# An antibody against a bacterial superoxide dismutase

The target is a protein annotated as a superoxide dismutase from a Bryobacteraceae bacterium, or possibly one domain of it. The site spans a helical face, the loop that follows it and a neighbouring strand.

Target sequence: MRILSVLTPKSTANRSDFERLSLSEEKTLWQLYAGHKVREMYFQPEPIKVVLVWEEENISKVSELLATLPMVQEDLFSIELIHLGPWMPLQALFREEALQ

Starting antibody Fv: VH: QVQLQQSDAELVKPGASVKISCKASGYTSTVPGLHWVKQKPEQGLEWIGYISMKYGRTKYNEKFKGKATLTADKSSSTAYMQLNSLTSEDSAVYFCKMPLNAYWGQGTTLTVSS VL: DIVMTQSQKFMSTSLGNRVSVTCKASQNINVYVAWFQQKPGQSPKTLIYSAKHRYSGVPDRFTGSGSGTDFTLTINNVQSEDLAEYFCQQDKDSPMTFGGGTKLEIK

Predicted structure:
């Protein structure tokens, strides 16, 4: 299952908090990436957002893994989780008129 | 699957201290961070703070600074909340929970009675 | 602190009906809202995250909607097991805060 997480810094988070945690955050993210839990990682520079694309069985498992990130544990992000499904419009290719 | 098991209900006298535990199990990679929440009848839920069990860091709701102290034993995957100088206002059910509302402990009822 | 207001403390309905539980934030919180169900003597159970997405194992009859300041949890085809209290919660900013709850009764 593919899940998208969009992490937005909270207004109460300071630049110094992110700087202090940056090494431990990157180590944890690397382990998740190397373990094939995080498939893609993106940084939106303005406004600042972190986008992670997950491979997991459900949202609860992604939430467990997000909870291991130092910056998530220190409450620095608001997080939107989005379940991604298959590209449904592609089903048009399998209608009877298209198969012939 | 993650499970959060909290310690048994407590009956204590005003002025005492109590230490409530929350043991995490069933996690797959690393010990999770935990939040603590207070629920009083008719007053709803209040966030107390969090602890990063792996990294030992804490943050408190300003309202609970001085009342609550969060600690952890990473080797046993157990977080602790100590509540000091207890009054009847501290009588409540206390929950531990994972970030992002994934899992909640079963709750620990604290009764402060003279 | 961001105040989450559930103006309806009690709601009554009949089995099979549709009910809507509302929640209002004191400021724009985008979609950073979760909804919980709590039955007497139990811990809260997450129903909805990010305003509209169901948590794993939550029946399709539970739907969430809204963004900004006004949020709704809708329960379609109310079942007897839906007798509970329902809370909203924001995670836009620290400290996280909760609505006062709405108790659903079934007549």
């Amino acid at each position: 299952m593919r899940i998208l997480s969009v992490l937005t810094p909270k207004s109460t988070a300071n630049r110094s908090d992110f700087e202090r945690l940056s090494l431990s955050e990157e180590k944890t993210l690397w382990q998740l990436y190397a373990g094939h839990k995080v498939r893609e990682m993106y940084f939106q520079p303005e406004p600042i957002k972190v986008v992670l694309v997950w491979e997991e069985e459900n949202i609860s498992k992604v939430s467990e893994l997000l909870a291991t990130l130092p910056m998530v544990q220190e409450d620095l992000f608001s997080i939107e989780l989005i379940h991604l499904g298959p590209w449904m419009p592609l089903q048009a290719l399998f209608r009877e008129e298209a198969l012939q | 699957q993650v499970q959060l098991q909290q310690s048994d209900a407590e009956l204590v006298k005003p002025g005492a201290s109590v230490k409530i535990s929350c043991k995490a199990s069933g996690y797959t990679s690393t010990v999770p961070g935990l939040h603590w929440v207070k629920q009083k009848p008719e007053q709803g839920l209040e966030w107390i703070g969090y602890i990063s069990m792996k990294y030992g860091r804490t943050k408190y709701n300003e309202k609970f600074k001085g009342k609550a102290t969060l600690t952890a034993d990473k080797s046993s995957s157990t977080a602790y909340m100590q509540l000091n100088s207890l009054t009847s206002e501290d009588s409540a059910v206390y929950f531990c929970k994972m970030p992002l509302n994934a899992y909640w402990g079963q709750g620990t009822t604290l009764t402060v009675s003279s | 602190d961001i105040v989450m207001t559930q103006s309806q403390k009690f709601m009554s309905t009949s089995l099979g009906n549709r009910v809507s539980v509302t929640c209002k934030a004191s400021q724009n919180i985008n979609v950073y809202v979760a909804w919980f169900q709590q039955k007497p003597g139990q811990s809260p159970k997450t129903l909805i995250y990010s305003a509209k997405h169901r948590y794993s194992g939550v029946p399709d009859r539970f739907t969430g909607s809204g963004s900004g300041t006004d949020f709704t949890l809708t329960i379609n085809n109310v079942q007897s097991e839906d007798l509970a209290e329902y809370f909203c919660q924001q995670d836009k900013d620290s400290p996280m805060t909760f609505g006062g709850g709405t108790k659903l009764e079934i007549k």

All structures and outcomes here are computed, and none has been checked by experiment. Numbering is sequential along each chain, without an antibody scheme. Antibody residues are labelled heavy or light, and the rest are the target's. Each round modifies the parent sequence, meaning the best design so far.

At the outset, the third heavy loop lies against the helix around Ser63–Ala67, and the second reaches Pro70–Asp75. The light chain covers the Ser78–Leu81 strand and the loop at Lys10 and Ser11.

## The helix edge and the light-chain loops

Round 1 changes heavy alanine 102 to isoleucine, and the ranking is essentially unchanged. Alanine only grazes Ser60 and Ser63, whereas isoleucine rests against Ser63 and Glu64. Extra hydrocarbon may earn little against such polar partners, so alanine stays.

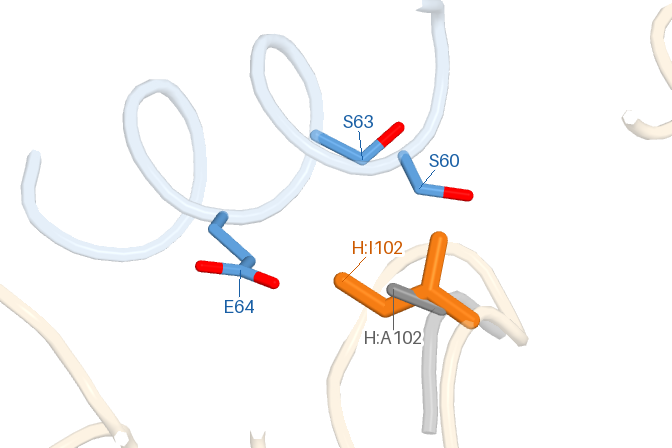
Heavy alanine 102 to isoleucine near Ser60, Ser63 and Glu64, with the old side chain gray, the new one orange and target residues blue. The close-ups each come from a single predicted structure, whose polar contacts are dashed; the discussion ignores those that don't recur across predictions.

In round 2, light valine 31 to histidine is expected to hurt. Valine sits against Glu80, while histidine scarcely reaches it, and heavy Tyr50 also shifts its contacts. The compact branched side chain probably fits better, and it is retained.

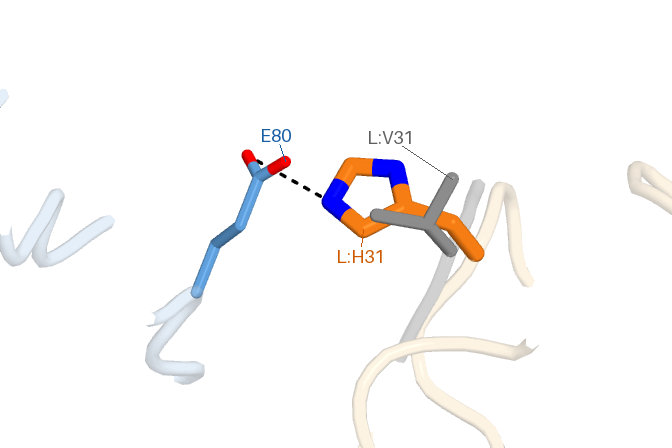
Light valine 31 to histidine beside Glu80.

Round 3 combines heavy proline 99 to aspartate with light serine 94 to methionine, and ranks far lower. In the parent, heavy Pro99 lies against Ala67 and light Ser94 brushes Lys10, Thr12 and Asp75. The variant cannot be placed reliably on the target. Losing proline's rigidity or crowding a polar corner could be responsible, and both replacements are dropped.

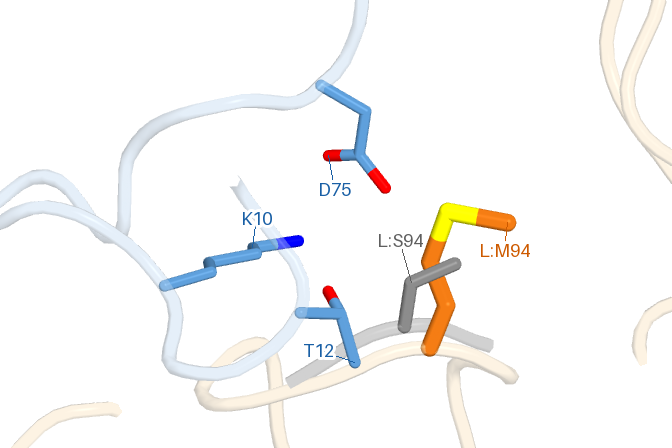
Light serine 94 to methionine near Lys10, Thr12 and Asp75.

With light aspartate 91 to histidine and light aspartate 93 to glutamate, round 4 is predicted to bind more tightly. Light Asp91 forms a salt bridge with Lys10 but sits near the like-charged Asp75. Histidine gives up both, along with a backbone hydrogen bond to Ser78, and makes only faint contact. Light Glu93 preserves the hydrogen bonds to Ser11 and adds packing there, while heavy Leu100 now reaches Leu81. Relief of repulsion and better packing may both contribute. The pair enters the parent sequence.

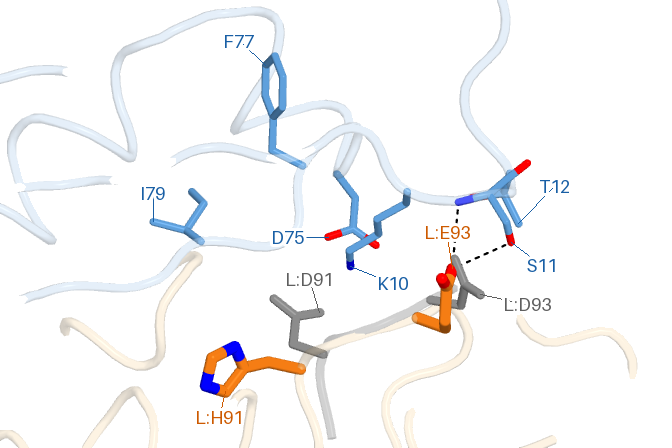
Light aspartate 91 to histidine and light aspartate 93 to glutamate, with Lys10, Ser11, Thr12, Asp75, Phe77 and Ile79.

## The heavy chain around Gln73 and Ala67

Round 5 pairs heavy glycine 33 to threonine with heavy tyrosine 50 to lysine, and the modelled interaction gets weaker. Threonine hydrogen-bonds to Gln73, which glycine hardly meets. Lysine bonds to the backbone of Gln73 and Glu74 but lacks tyrosine's packing on Glu74 and Asp75. Heavy Tyr55 also leaves Pro70, and heavy Leu100 leaves Leu81. The new hydrogen bonds apparently fail to repay the lost packing, so neither replacement is kept.

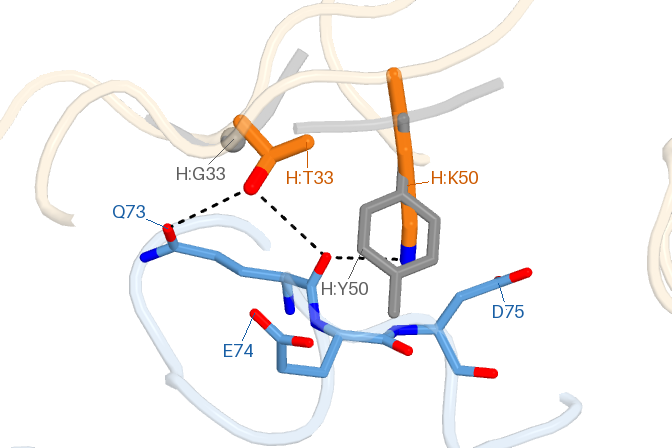
Heavy glycine 33 to threonine and heavy tyrosine 50 to lysine beside Gln73, Glu74 and Asp75.

Heavy tyrosine 50 to leucine, alone in round 6, ranks higher. Leucine maintains the packing on Glu74 and Asp75 without tyrosine's hydrogen bond to the Glu74 backbone, which heavy Lys59 now supplies. New backbone bonds link heavy Gly33 to Ala67 and heavy Met53 to Gln73. A smaller nonpolar side chain seems to let the surrounding loops settle closer. Leucine is carried forward.

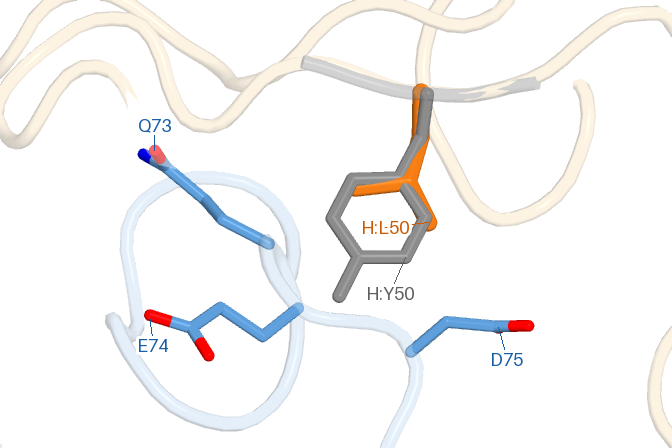
Heavy tyrosine 50 to leucine beside Gln73, Glu74 and Asp75.

Round 7 brings heavy glycine 33 to proline and heavy leucine 100 to lysine, and predicted binding is much weaker. No dependable arrangement of the complex emerges. Proline has no amide hydrogen and restricts the backbone where heavy Gly33 bonds to Ala67. Lysine puts a charge where heavy Leu100 nestles among Ser63, Leu66, Ile79 and Leu81, a largely nonpolar patch. Either could be costly, and the parent stands.

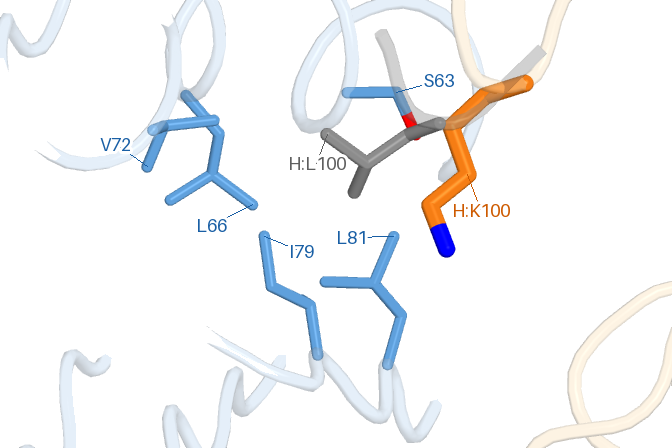
Heavy leucine 100 to lysine among Ser63, Leu66, Val72, Ile79 and Leu81.

## The target strand and the heavy-chain periphery

In round 8, heavy tyrosine 27 to tryptophan with light serine 50 to arginine ranks far lower. The slight contact of heavy Tyr27 with Glu64 disappears. Arginine retains serine's packing on Glu80 and hydrogen bond to the Leu81 backbone, and adds Ile82. However, heavy Leu100 and light His53 both lose Leu81, and heavy Ala102 loses Ser63. Arginine's bulk may displace them, though its effect is not isolated. The pair is discarded.

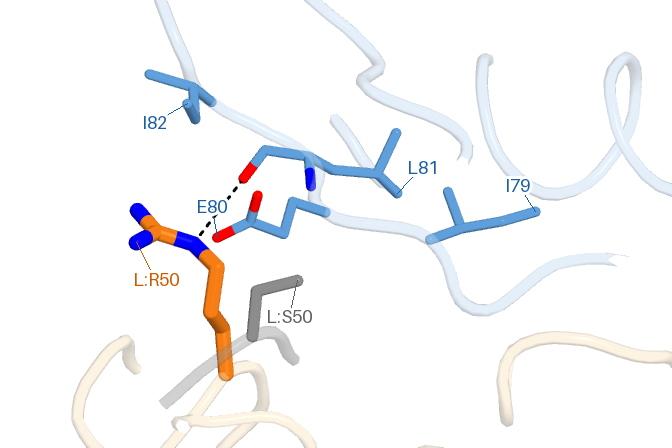
Light serine 50 to arginine along Ile79, Glu80, Leu81 and Ile82.

The modelled interaction weakens sharply in round 9, with heavy serine 52 to glutamate and light serine 50 to asparagine. Glutamate trades serine's hydrogen bond to Gln73 for packing and brings a negative charge near Glu74. Asparagine adds a bond to the Ile79 backbone, yet heavy Leu100 and light His53 again lose Leu81. Repulsion and crowding are both plausible causes, and both serines remain.

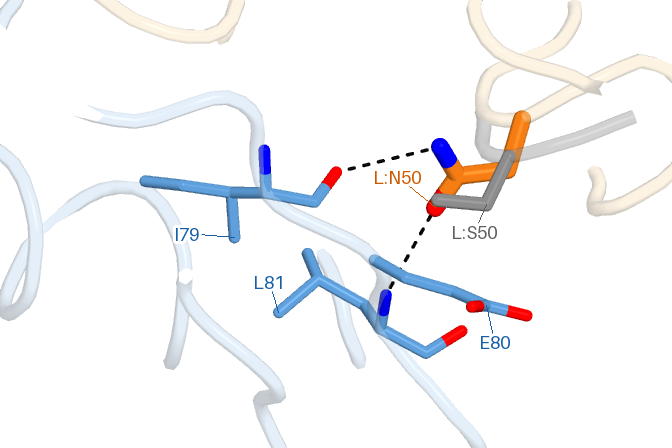
Light serine 50 to asparagine beside Ile79, Glu80 and Leu81.

Round 10, heavy glycine 26 to arginine, leaves the ranking about level. Glycine just skims Glu64, and arginine finds no lasting partner. The position appears too peripheral to matter, and the parent is unchanged.

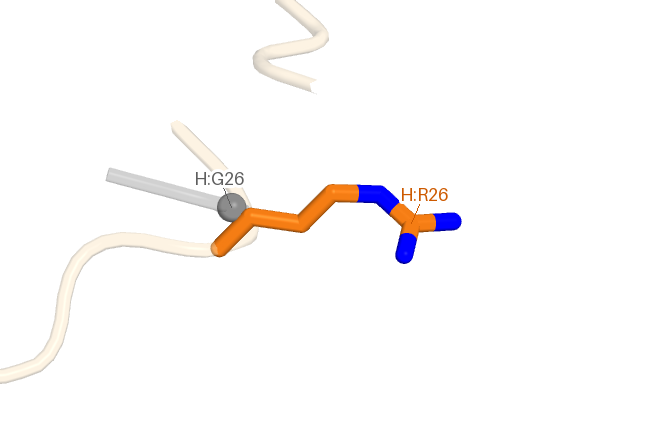
Heavy glycine 26 to arginine, with no target residue close enough to draw.

Heavy glycine 33 to asparagine and light tyrosine 32 to threonine, together in round 11, are expected to hurt considerably. Asparagine engages Gln73 in place of glycine's backbone bond to Ala67, and heavy Met53 loses its own bond to Gln73. Threonine only grazes the strand that light Tyr32 covers from Ser78 to Glu80. Crowding at one position and a gap at the other could explain the result. Neither is adopted.

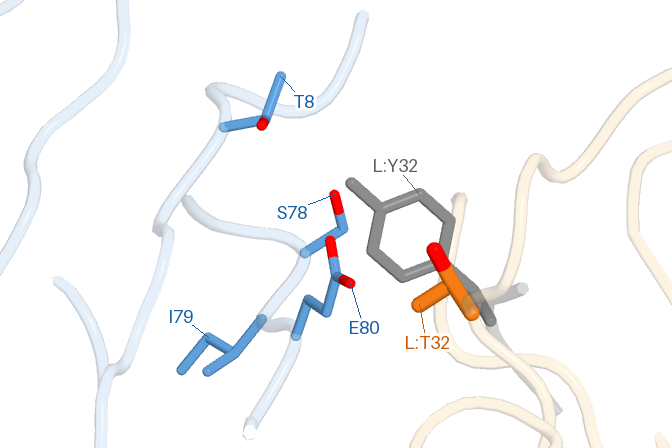
Light tyrosine 32 to threonine near Thr8, Ser78, Ile79 and Glu80.

Round 12 makes three replacements: heavy tyrosine 27 to asparagine, heavy leucine 100 to tyrosine and light histidine 91 to tryptophan. It ranks much lower. Heavy residue 27 stays marginal, and the previously loose light residue 91 gains a backbone bond to Lys10. Heavy Tyr100 keeps Ile79 but abandons Ser63, Leu66 and Leu81, reaching Val72, Asp75 and the Phe77 backbone instead. The ring may not fit leucine's place, although the other changes could share the cost. All three are set aside.

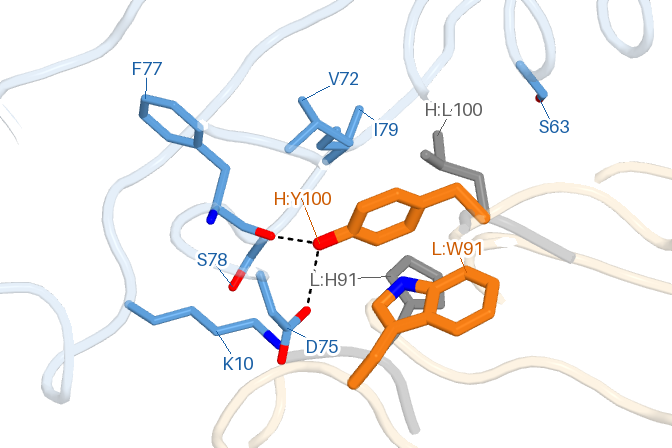
Heavy leucine 100 to tyrosine and light histidine 91 to tryptophan, with Lys10, Ser63, Val72, Asp75, Phe77, Ser78 and Ile79.

## The second heavy loop and the central contacts

Heavy arginine 57 to lysine makes no appreciable predicted difference in round 13. Both side chains lie against Glu74 and near the like-charged Arg20. The bond between heavy Gly33 and Ala67 disappears, suggesting that it is not essential by itself. Arginine stays.

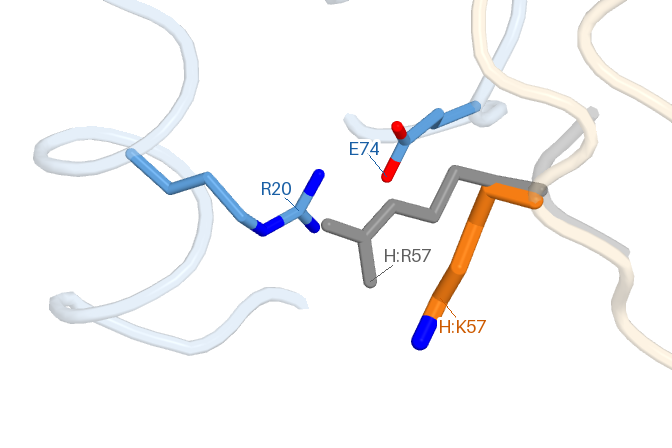
Heavy arginine 57 to lysine near Arg20 and Glu74.

Round 14 combines heavy glycine 33 to tyrosine, light tyrosine 32 to glutamate and light serine 50 to arginine, and is predicted to bind far more weakly. The complex has no trustworthy model to inspect. From the parent's contacts, one would suspect a ring crowded against Ala67, an acid facing Glu80 in place of aromatic packing, or excess bulk beside Leu81. None is carried forward.

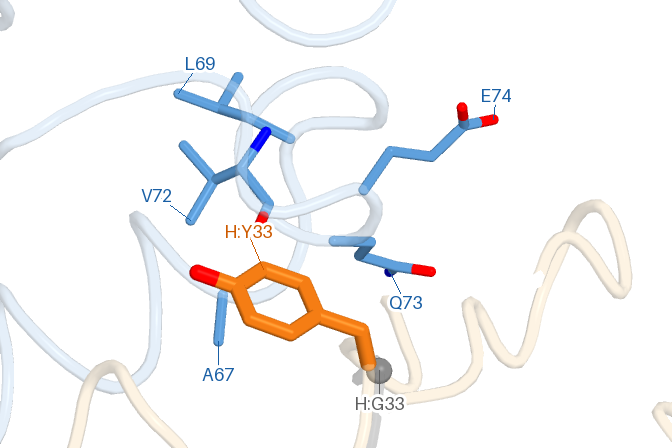
Heavy glycine 33 to tyrosine, laid onto the parent's pose, with Ala67, Leu69, Val72, Gln73 and Glu74.

Round 15 combines heavy lysine 54 to arginine, heavy tyrosine 55 to glycine and light serine 94 to threonine, and the modelled interaction gets stronger. Where lysine only brushes Gln73, arginine hydrogen-bonds to Thr28 and the Thr68 backbone, lies along Pro70 and Gln73, and bonds to Gln73 through its own backbone. Glycine surrenders tyrosine's contact with Pro70, perhaps making room for arginine. Threonine turns serine's faint contacts into hydrogen bonds with Lys10 and Asp75. Their separate contributions are unknown, and all three join the parent sequence.

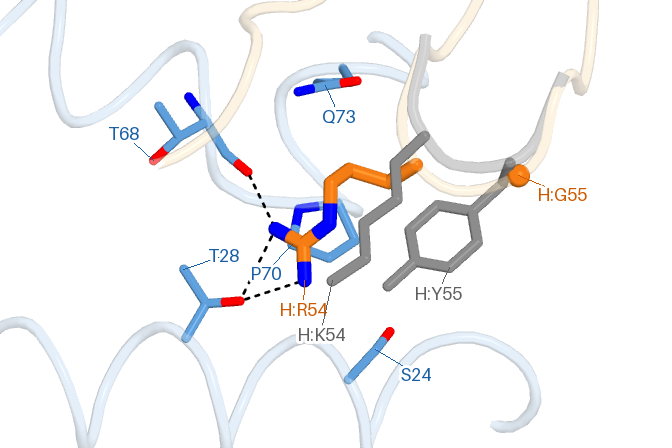
Heavy lysine 54 to arginine and heavy tyrosine 55 to glycine, with Ser24, Thr28, Thr68, Pro70 and Gln73.

In round 16, heavy proline 99 to tyrosine with light tyrosine 32 to leucine ranks far lower. Heavy Tyr99 leaves Ala67 for Val72 and the Phe77 backbone. Light Leu32 retains Glu80 but loses Ser78 and Ile79, and heavy Leu100 slips off Leu81. Both changes may disturb the central fit, and neither is kept.

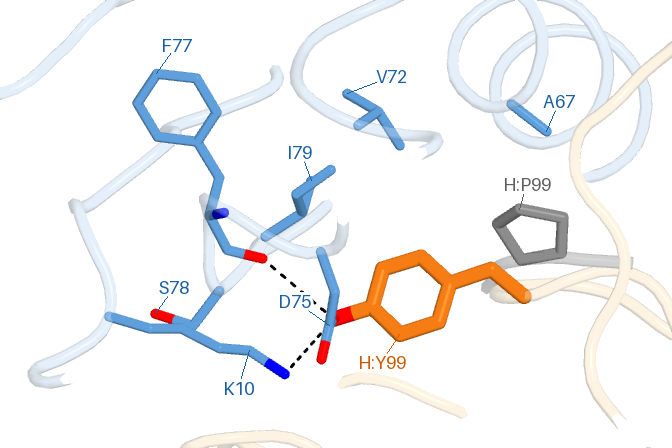
Heavy proline 99 to tyrosine, with Lys10, Ala67, Val72, Asp75, Phe77, Ser78 and Ile79.

## The whole interface

The best design comes from round 15 and includes the replacements from rounds 4 and 6. It ranks far above the start, and its interface is predicted with confidence.

Final antibody Fv: VH: QVQLQQSDAELVKPGASVKISCKASGYTSTVPGLHWVKQKPEQGLEWIGLISMRGGRTKYNEKFKGKATLTADKSSSTAYMQLNSLTSEDSAVYFCKMPLNAYWGQGTTLTVSS VL: DIVMTQSQKFMSTSLGNRVSVTCKASQNINVYVAWFQQKPGQSPKTLIYSAKHRYSGVPDRFTGSGSGTDFTLTINNVQSEDLAEYFCQQHKETPMTFGGGTKLEIK

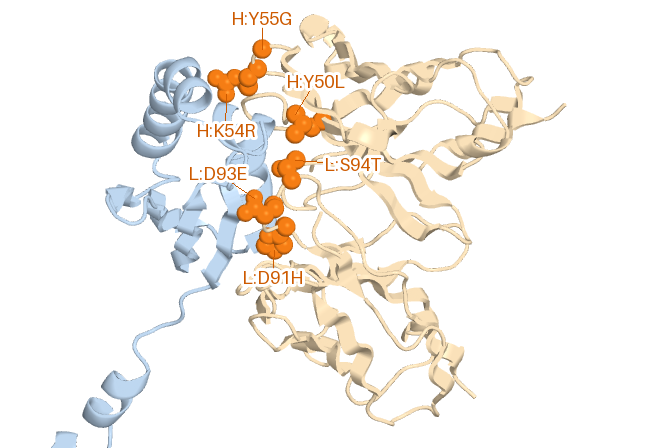
The final complex, with the target pale blue, the antibody pale orange and side chains that differ from the start as orange spheres.

The predictions favor a snug centre: heavy Leu100 against Leu66, Ile79 and Leu81, heavy Pro99 against Ala67, and the ring of light Tyr32 across Ser78–Glu80. They also favor small residues at heavy 33, heavy 52 and light 50. Every variant altering these six positions ranks lower, although each carries other replacements too.

Around this centre, the clearest single preference is for medium-sized, nonpolar leucine at heavy 50, against Glu74 and Asp75. Favored in combination are arginine at heavy 54, reaching Thr28 and Pro70 beside glycine at heavy 55, and histidine, glutamate and threonine at light 91, 93 and 94, facing Lys10, Ser11 and Asp75. Light 31 does better with valine than histidine, while the replacements at heavy 26, 57 and 102 matter little.

The predictions argue against charge in the nonpolar centre, acids close to Glu74 or Asp75, and larger side chains that add hydrogen bonds at the expense of packing, particularly on Leu81.